Target, a serine-protein kinase from Clostridium acidurici (possibly a single domain of it): MVDNIKLIISSEKDKIAGYMSTIRLTTSSIASNIGFDIDEIDDIKVSLGEACTNIIKHGLNEGEGKIEIEYNIYNDKLTIIVKDTGKGFDTSKIKDPNIEELNESGLGIFIIKSLMDEVNILSSDNNGTEIVMTKIKNV

Starting nanobody: DVQLVESGGGLVQPGGSLRLSCAASESSSKLKLMAWYRQGPGEQRELVAVINLAGNTLYADSVKGRFTISRDNAKNMVYLLMSNLRPEDTAVYYCNRVYREPWGQGTQVTVSS

The two are predicted to dock like this:
């Protein structure tokens, strides 16, 4: 890992979607600096959008919410971690990448797994969701 | 960029079949996740089926068991075989990379008794 960037958005649930432009622009800037091509950057942005939508729709309670996006930057890959951290949770209960909240025929996760090189999803009862995805640079 | 041309639509009776085709200008490296969408009269565009490069598929519940998405990576083609068509399948059908612009012209499918 060469660098680490963490983006924390704390807002009302219905306002978090308005920050998706900020998230996408930040992600594009980071991926471009690593040297991903336009198609790879689009794959990352689409996957991040699906991950964030999943968190907003299924991971946040009404009224108040927090989304945390962590970028682990390498010379040849990017790992992005998307978390619902509106409240703390016991990490000892996170053990299985099973998808528990994706009832929309699994489309969002299908998209992420189709576009990213590595995907892990952690979710537990009442403790939130963590989506970890990695894109490896071609050539 | 990638240009996509849909074809194969037409008028068909309920219970009939059609095969839609989508010709792409680029190779499989840019076609990792391809989809068919449809938009009925006065409706929003909806996802119908999706296929990834490995051939894994996902379908909307309304078409599961009746529609089959497939691809020919050597020819840069994506297909939608529609069987047992119903009047509610009437729509303009679009092929695209998932969540990408712009949309093509689409191909009209009309199911009428």
């Amino acid at each position: 890992m060469v660098d680490n960037i963490k983006l924390i958005i704390s807002s009302e649930k219905d306002k978090i979607a308005g920050y998706m432009s900020t998230i996408r622009l930040t992600t594009s800037s980071i991926a471009s600096n690593i040297g991903f091509d336009i198609d790879e950057i689009d794959d990352i942005k689409v996957s991040l959008g699906e991950a964030c939508t999943n968190i907003i729709k299924h991971g946040l309670n009404e009224g108040e919410g927090k989304i945390e996006i962590e970028y682990n930057i390498y010379n040849d890959k990017l790992t992005i971690i998307v978390k619902d951290t509106g409240k703390g949770f016991d990490t000892s209960k996170i053990k299985d990448p099973n998808i528990e909240e994706l009832n929309e025929s699994g489309l969002g996760i299908f998209i992420i797994k189709s576009l990213m090189d590595e995907v892990n999803i952690l979710s537990s009862d009442n403790n939130g969701t963590e989506i970890v995805m990695t894109k490896i640079k071609n050539v | 960029d990638v240009q996509l041309v849909e074809s194969g639509g037409g008028l068909v009776q309920p219970g009939g079949s059609l095969r839609l085709s989508c010709a792409a200008s680029e190779s499989s490296s840019k076609l990792k996740l391809m989809a068919w969408y449809r938009q009925g009269p006065g409706e929003q565009r909806e996802l119908v089926a999706v296929i990834n490069l490995a051939g894994n598929t996902l379908y909307a519940d309304s078409v599961k068991g009746r529609f089959t998405i497939s691809r020919d990576n050597a020819k840069n083609m994506v297909y939608l075989l529609m069987s047992n068509l119903r009047p509610e399948d009437t729509a303009v059908y679009y092929c695209n990379r998932v969540y990408r612009e712009p949309w093509g012209q689409g191909t009209q499918v009309t199911v009428s008794s």

The site is mostly helical. Target residues Val46, Leu107, Phe110, Ile111 and Leu115 offer a hydrophobic surface, accompanied by Ser114, Lys135 and the acidic Asp37, Asp39, Asp42, Asp43 and Glu50. Numbering runs sequentially along each chain and follows no antibody scheme.

All structures and binding outcomes here are predictions from a modeled interface, not measurements. Each round is compared with the parent, meaning the best design so far.

## Round 1: Position 58

Would L58V make the binder better? Probably not; predicted binding looks unchanged, and the parent stays.

In CDR2, binder Leu58 rests against target Leu107 and Phe110. The shorter valine keeps Phe110 and trades Leu107 for target Pro97 and Leu102, an exchange of nonpolar contacts that may simply balance out.

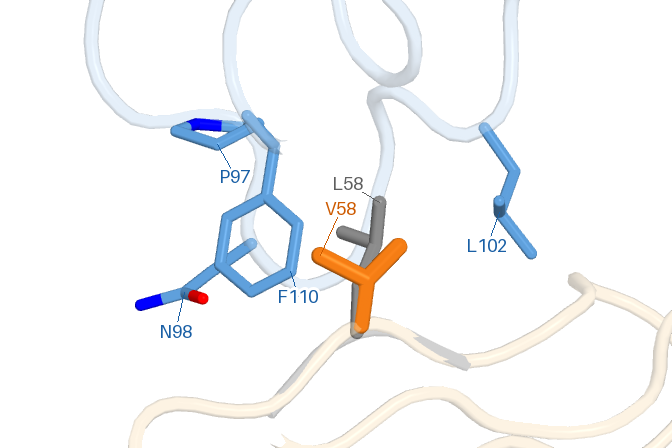
L58V near target Pro97, Leu102 and Phe110, with the old side chain in gray (overlaid on the new pose), the new one in orange and target residues in blue. Each close-up shows one of several predicted models, with close polar atoms joined by dashes; the discussion ignores those that don't recur across predictions.

## Round 2: CDR2 and position 100

Is predicted binding stronger or weaker with N52V, T57R, L58M and R100D together? Far weaker, so the parent is kept.

In the parent, Asn52 hydrogen-bonds to target Ser114 and joins Leu58 against target Phe110, which Thr57 only grazes. Binder Arg100 forms salt bridges with target Asp42 and Asp43. The variant cannot be placed reliably, so its contacts are unknown. An aspartate facing those acids would plausibly be repelled, and valine cannot supply the hydrogen bond, but neither effect is tested alone.

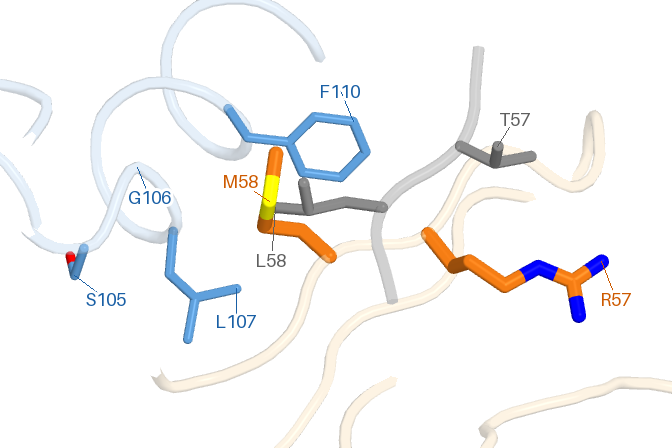
L58M and T57R, with target Gly106, Leu107 and Phe110.

## Round 3: Leucines and tyrosines

Is the combination of K32L, N52L, N56Y and R100Y expected to enhance or reduce affinity? It is expected to reduce it sharply, and is dropped.

The parent's Lys32 pairs with target Asp43, and its Arg100 with Asp42 and Asp43. Binder Asn52 and Asn56 lie against target Phe110, with Asn52 also bonding to Ser114. No dependable bound structure emerges for the variant. Removing so much polar pairing at once is a possible cause.

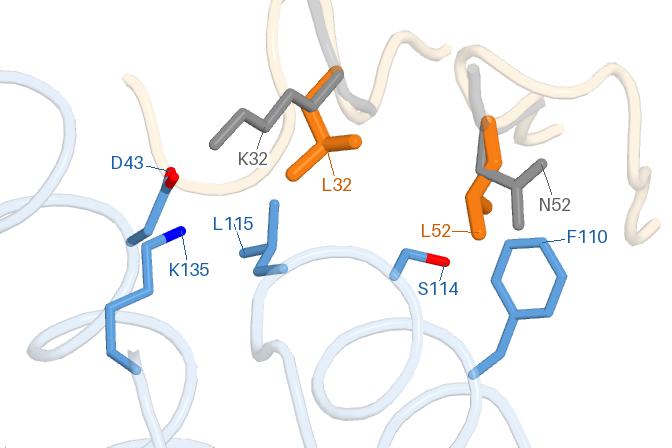
K32L and N52L overlaid on the parent's pose, near target Asp43, Phe110, Ser114, Leu115 and Lys135.

## Round 4: Position 99

Does Y99R strengthen or weaken the modeled complex? It strengthens it, and the variant becomes the parent.

In CDR3, Tyr99 touches target Val46, Glu50 and Ile111 and hydrogen-bonds to Glu50. Arginine still lies along Val46 and Ile111, while its charged tip forms a salt bridge with Glu50. The gain probably comes from adding charge pairing while keeping the nonpolar contact. Binder Lys32 also settles against target Leu115.

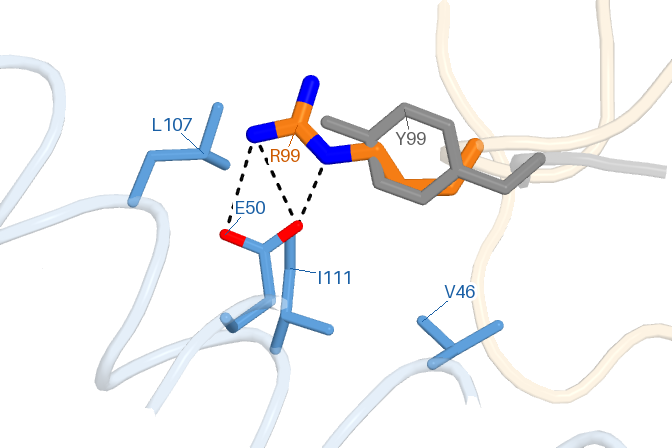
Y99R among target Val46, Glu50, Leu107 and Ile111.

## Round 5: Positions 33, 50, 58 and 100

Would a variant with L33V, V50F, L58E and R100K bind more weakly than the parent, or more strongly? Much more weakly, the prediction says, so it is set aside.

Binder Leu33 spans target Phe110, Ile111, Ser114 and Leu115, whereas valine reaches only Phe110. Binder Phe50 gains target Leu107 as Glu58 loses it. Lys100, though still positive, does not hold arginine's salt bridges to target Asp42 and Asp43, and Arg99 slips off target Val46. Any of these changes could contribute.

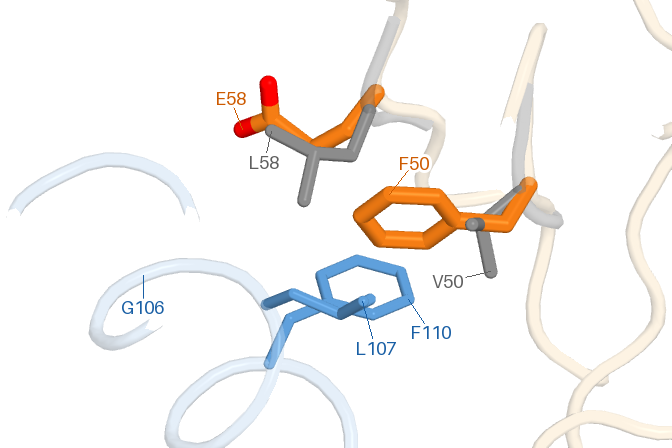
L58E and V50F beside target Gly106, Leu107 and Phe110.

## Round 6: CDR1 and position 98

Are S29R, K30P, K32L and V98P likely to make the binder stickier toward the target? Yes, it is predicted to be stickier, and all four pass into the new parent.

Binder Ser29 has no lasting contact, but Arg29 forms salt bridges with target Asp37 and Asp39. Pro30 gives up only Lys30's faint touch on Asp39. Leu32 keeps the contact with target Leu115 and loses the bridge to Asp43, but also removes a positive charge from beside target Lys135. Pro98 meets target Ile111 as valine does, and Arg100 gains target Val46. New charge pairing and less repulsion may explain the gain, although no single substitution can take the credit.

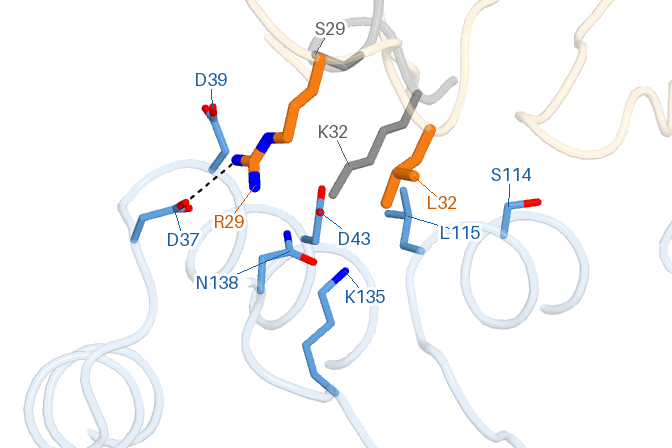
K32L and S29R, with target Asp37, Asp39, Asp43, Leu115 and Lys135.

## Round 7: Position 33

Would L33N make the binder better? Probably not; it looks far worse in the prediction, and leucine stays.

Asparagine only skims target Phe110, Ile111, Ser114 and Leu115, where leucine sits snugly. The binder also shifts: its Arg29, Leu58 and Arg99 lose target Asp37, Leu107 and Val46, respectively, while Val50 gains target Leu107 and Arg99 bridges to target Glu104. This lone substitution suggests that Leu33 is a hydrophobic anchor that a polar amide cannot replace.

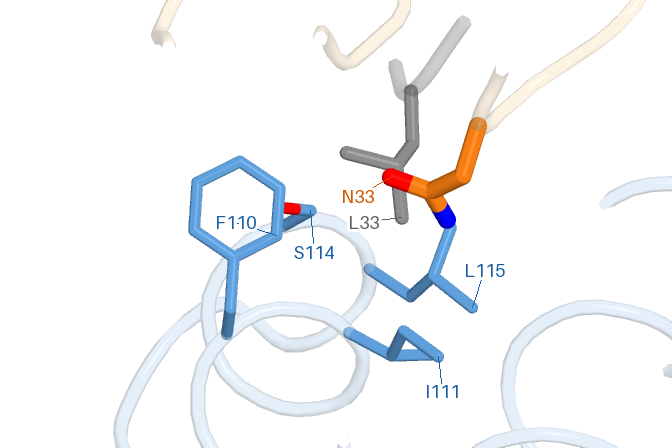
L33N facing target Phe110, Ile111, Ser114 and Leu115.

## Round 8: Position 31

Which word fits the L31I variant's predicted binding, stronger or weaker? Neither; it is about equal, and the parent stands.

Neither side chain engages the target steadily, which may explain the tolerance. Binder Arg100 loses its salt bridge to target Asp42, at no evident cost.

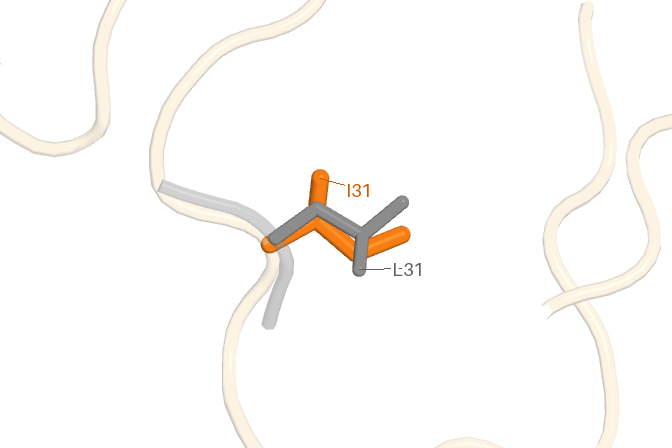
L31I, with no target residue near enough to draw.

## Round 9: Position 50

Is V50F expected to be affinity-enhancing or affinity-reducing? It is expected to be reducing, so valine is retained.

Binder Val50 touches target Phe110, and phenylalanine adds Leu107 and Ile111. However, CDR3 loses close contact between Pro98 and target Ile111, Arg99 and target Glu50, and Arg100 and target Val46. The bulky ring may win its own contacts at the expense of that loop's fit.

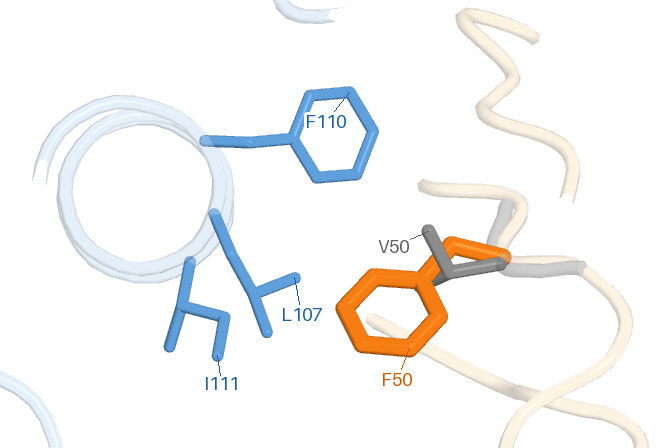
V50F against target Leu107, Phe110 and Ile111.

## Round 10: Position 53

Does L53I strengthen or weaken the complex? It is predicted to do neither, and is not adopted.

Binder position 53 has no persistent target contact with either isomer, so the interface presumably feels little difference.

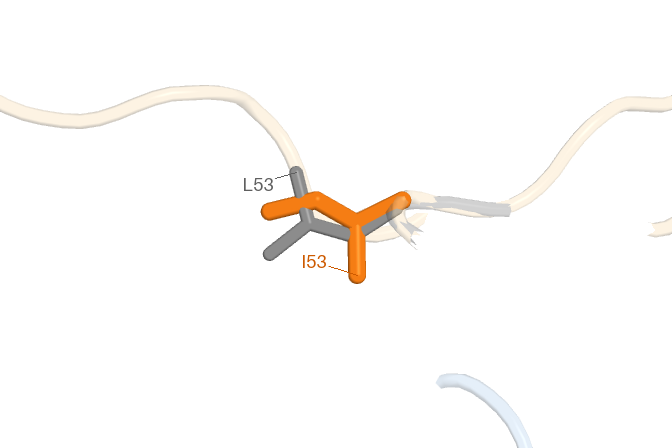
L53I, with no target residue close enough to show.

## Round 11: Position 57 and CDR3

Would T57W, R97N, P98T and R99K give weaker binding than the parent's, or stronger? Far weaker, by prediction, and the parent carries on.

Binder Trp57 gains contact and a backbone hydrogen bond with target Asn98. In CDR3, Asn97 loses arginine's light touch on target Asp39 and Asp42, and Thr98 leaves target Ile111. Lys99 keeps the salt bridge to target Glu50 but loses Val46 and Ile111. Elsewhere, Arg29 moves from target Asp37 toward Asp39 and Asp43, and Arg100 leaves Val46. The loss of nonpolar contact across CDR3 is a plausible cause, though the substitutions cannot be separated.

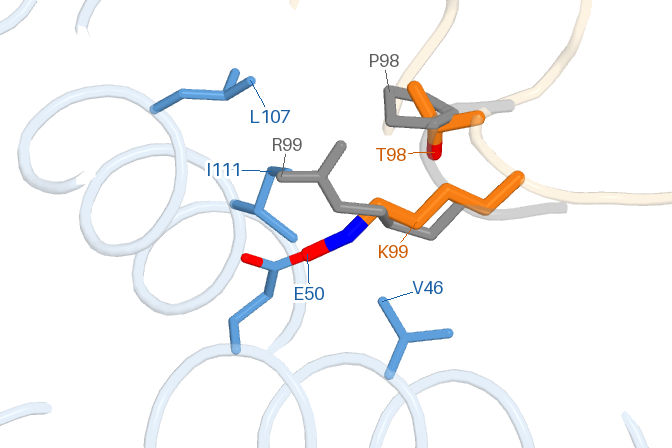
R99K and P98T near target Val46, Glu50 and Ile111.

## Round 12: Positions 29, 32, 56 and 99

Are R29G, L32I, N56P and R99S likely to make the binder stickier? No, it is predicted to be much less sticky, and none is kept.

Binder Gly29 forfeits the salt bridges to target Asp37 and Asp39. Ser99 hydrogen-bonds to target Glu50 but lacks arginine's charge and its reach to Val46 and Ile111. Ile32 and Pro56 retain target Leu115 and Phe110, respectively, while Asn52 loosens against target Phe110 and Ser114. The missing arginines are reasonable suspects at so acidic a site.

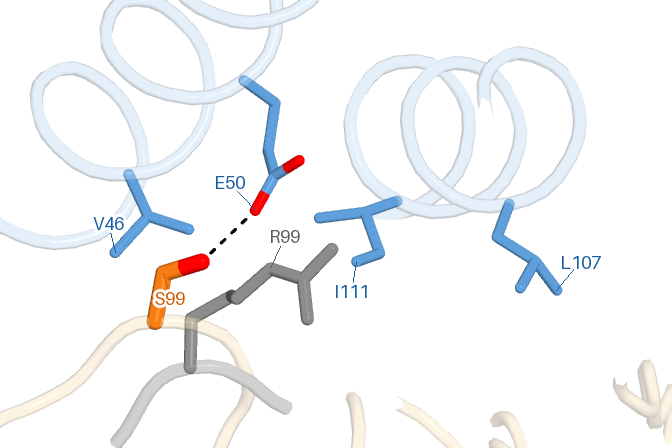
R99S with target Val46, Glu50 and Ile111.

## Round 13: Positions 32, 33, 56 and 99

Would L32T, L33T, N56D and R99L improve the binder? Probably not; computed binding looks far worse, so the parent remains.

The parent's Leu32 and Leu33 cover target Leu115, its Leu33 and Asn56 meet target Phe110, and its Arg99 pairs with target Glu50. The variant's placement is too uncertain to read contacts from. Small polar threonines probably cover the hydrophobic surface poorly, and leucine cannot form a salt bridge.

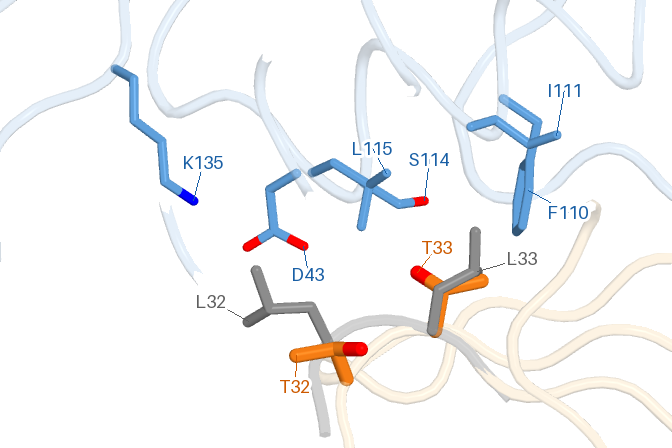
L33T and L32T overlaid on the parent's pose, near target Phe110, Ile111, Ser114 and Leu115.

## Round 14: Positions 57, 59, 99 and 100

Pick the word for predicted binding with T57S, Y59W, R99V and R100Y: stronger or weaker? Weaker, by a wide margin, and the variant is discarded.

Binder Ser57 and Trp59 merely brush target Phe110 and Leu102, respectively. Val99 and Tyr100 still touch target Val46, but the arginines' salt bridges to Glu50, Asp42 and Asp43 vanish. Binder Pro98 also loses target Ile111, and Arg29 rearranges as in round 11. Nonpolar contact alone seems a poor substitute for CDR3's charge pairing.

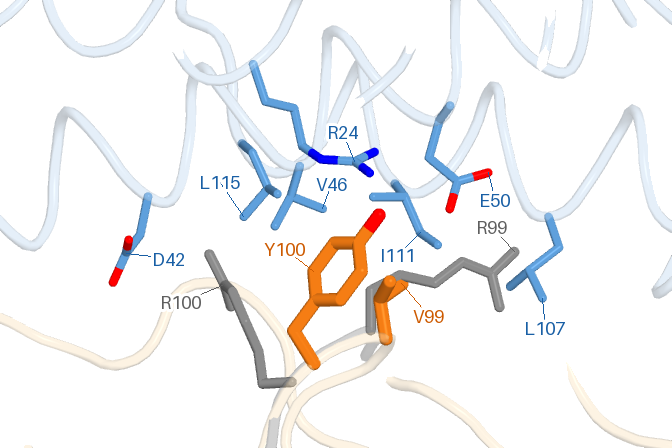
R100Y and R99V, with target Asp42, Val46, Glu50 and Ile111.

## Round 15: Position 54

Is A54G expected to enhance or reduce affinity? It is expected to do neither, leaving the parent in place.

Neither alanine nor glycine makes stable contact with the target here, so the methyl group appears dispensable.

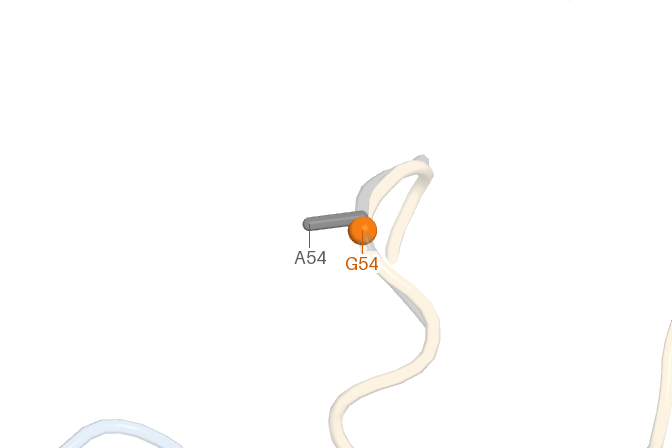
A54G, with no target residue within drawing range.

## What the predictions favor

The best design is the one from round 6, carrying S29R, K30P, K32L, V98P and Y99R. It is predicted to bind far better than the starting nanobody, and its interface is modeled with confidence.

Final sequence: DVQLVESGGGLVQPGGSLRLSCAASESSRPLLLMAWYRQGPGEQRELVAVINLAGNTLYADSVKGRFTISRDNAKNMVYLLMSNLRPEDTAVYYCNRPRREPWGQGTQVTVSS

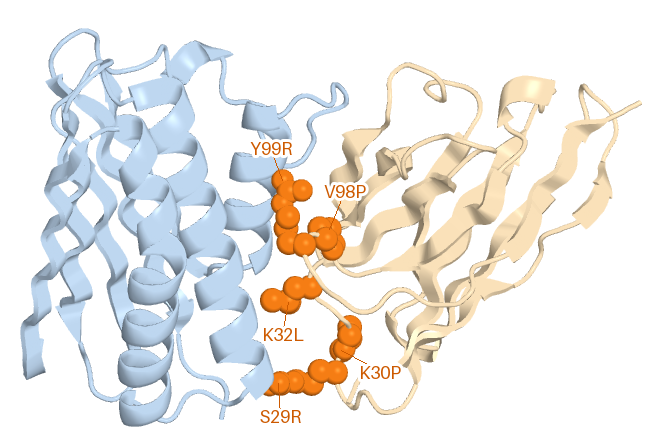
The final complex, with the target in pale blue, the binder in pale orange and side chains that differ from the start as orange spheres.

The predictions favor a close hydrophobic fit supported by arginines. Binder Leu33 is the clearest anchor, lying across target Phe110, Ile111, Ser114 and Leu115. Binder Leu32, Val50, Leu58, Pro98 and framework Leu47 extend the nonpolar contact, while Asn52 and Asn56 border target Phe110 and Asn52 bonds to Ser114. Position 50 prefers compact valine to phenylalanine, and position 58 accepts leucine or valine.

Facing the acids, the best-supported choice is Arg99, which pairs with target Glu50 while lying against Val46 and Ile111. Arg29 opposite target Asp37 and Asp39, and Arg100 opposite Asp42 and Asp43, also appear favored, though that evidence comes from combined substitutions.

Conservative changes at binder positions 31, 53 and 54 make little predicted difference. The changes to avoid are a polar residue at 33, a bulky ring at 50, and combinations that strip the arginines from 29, 99 or 100.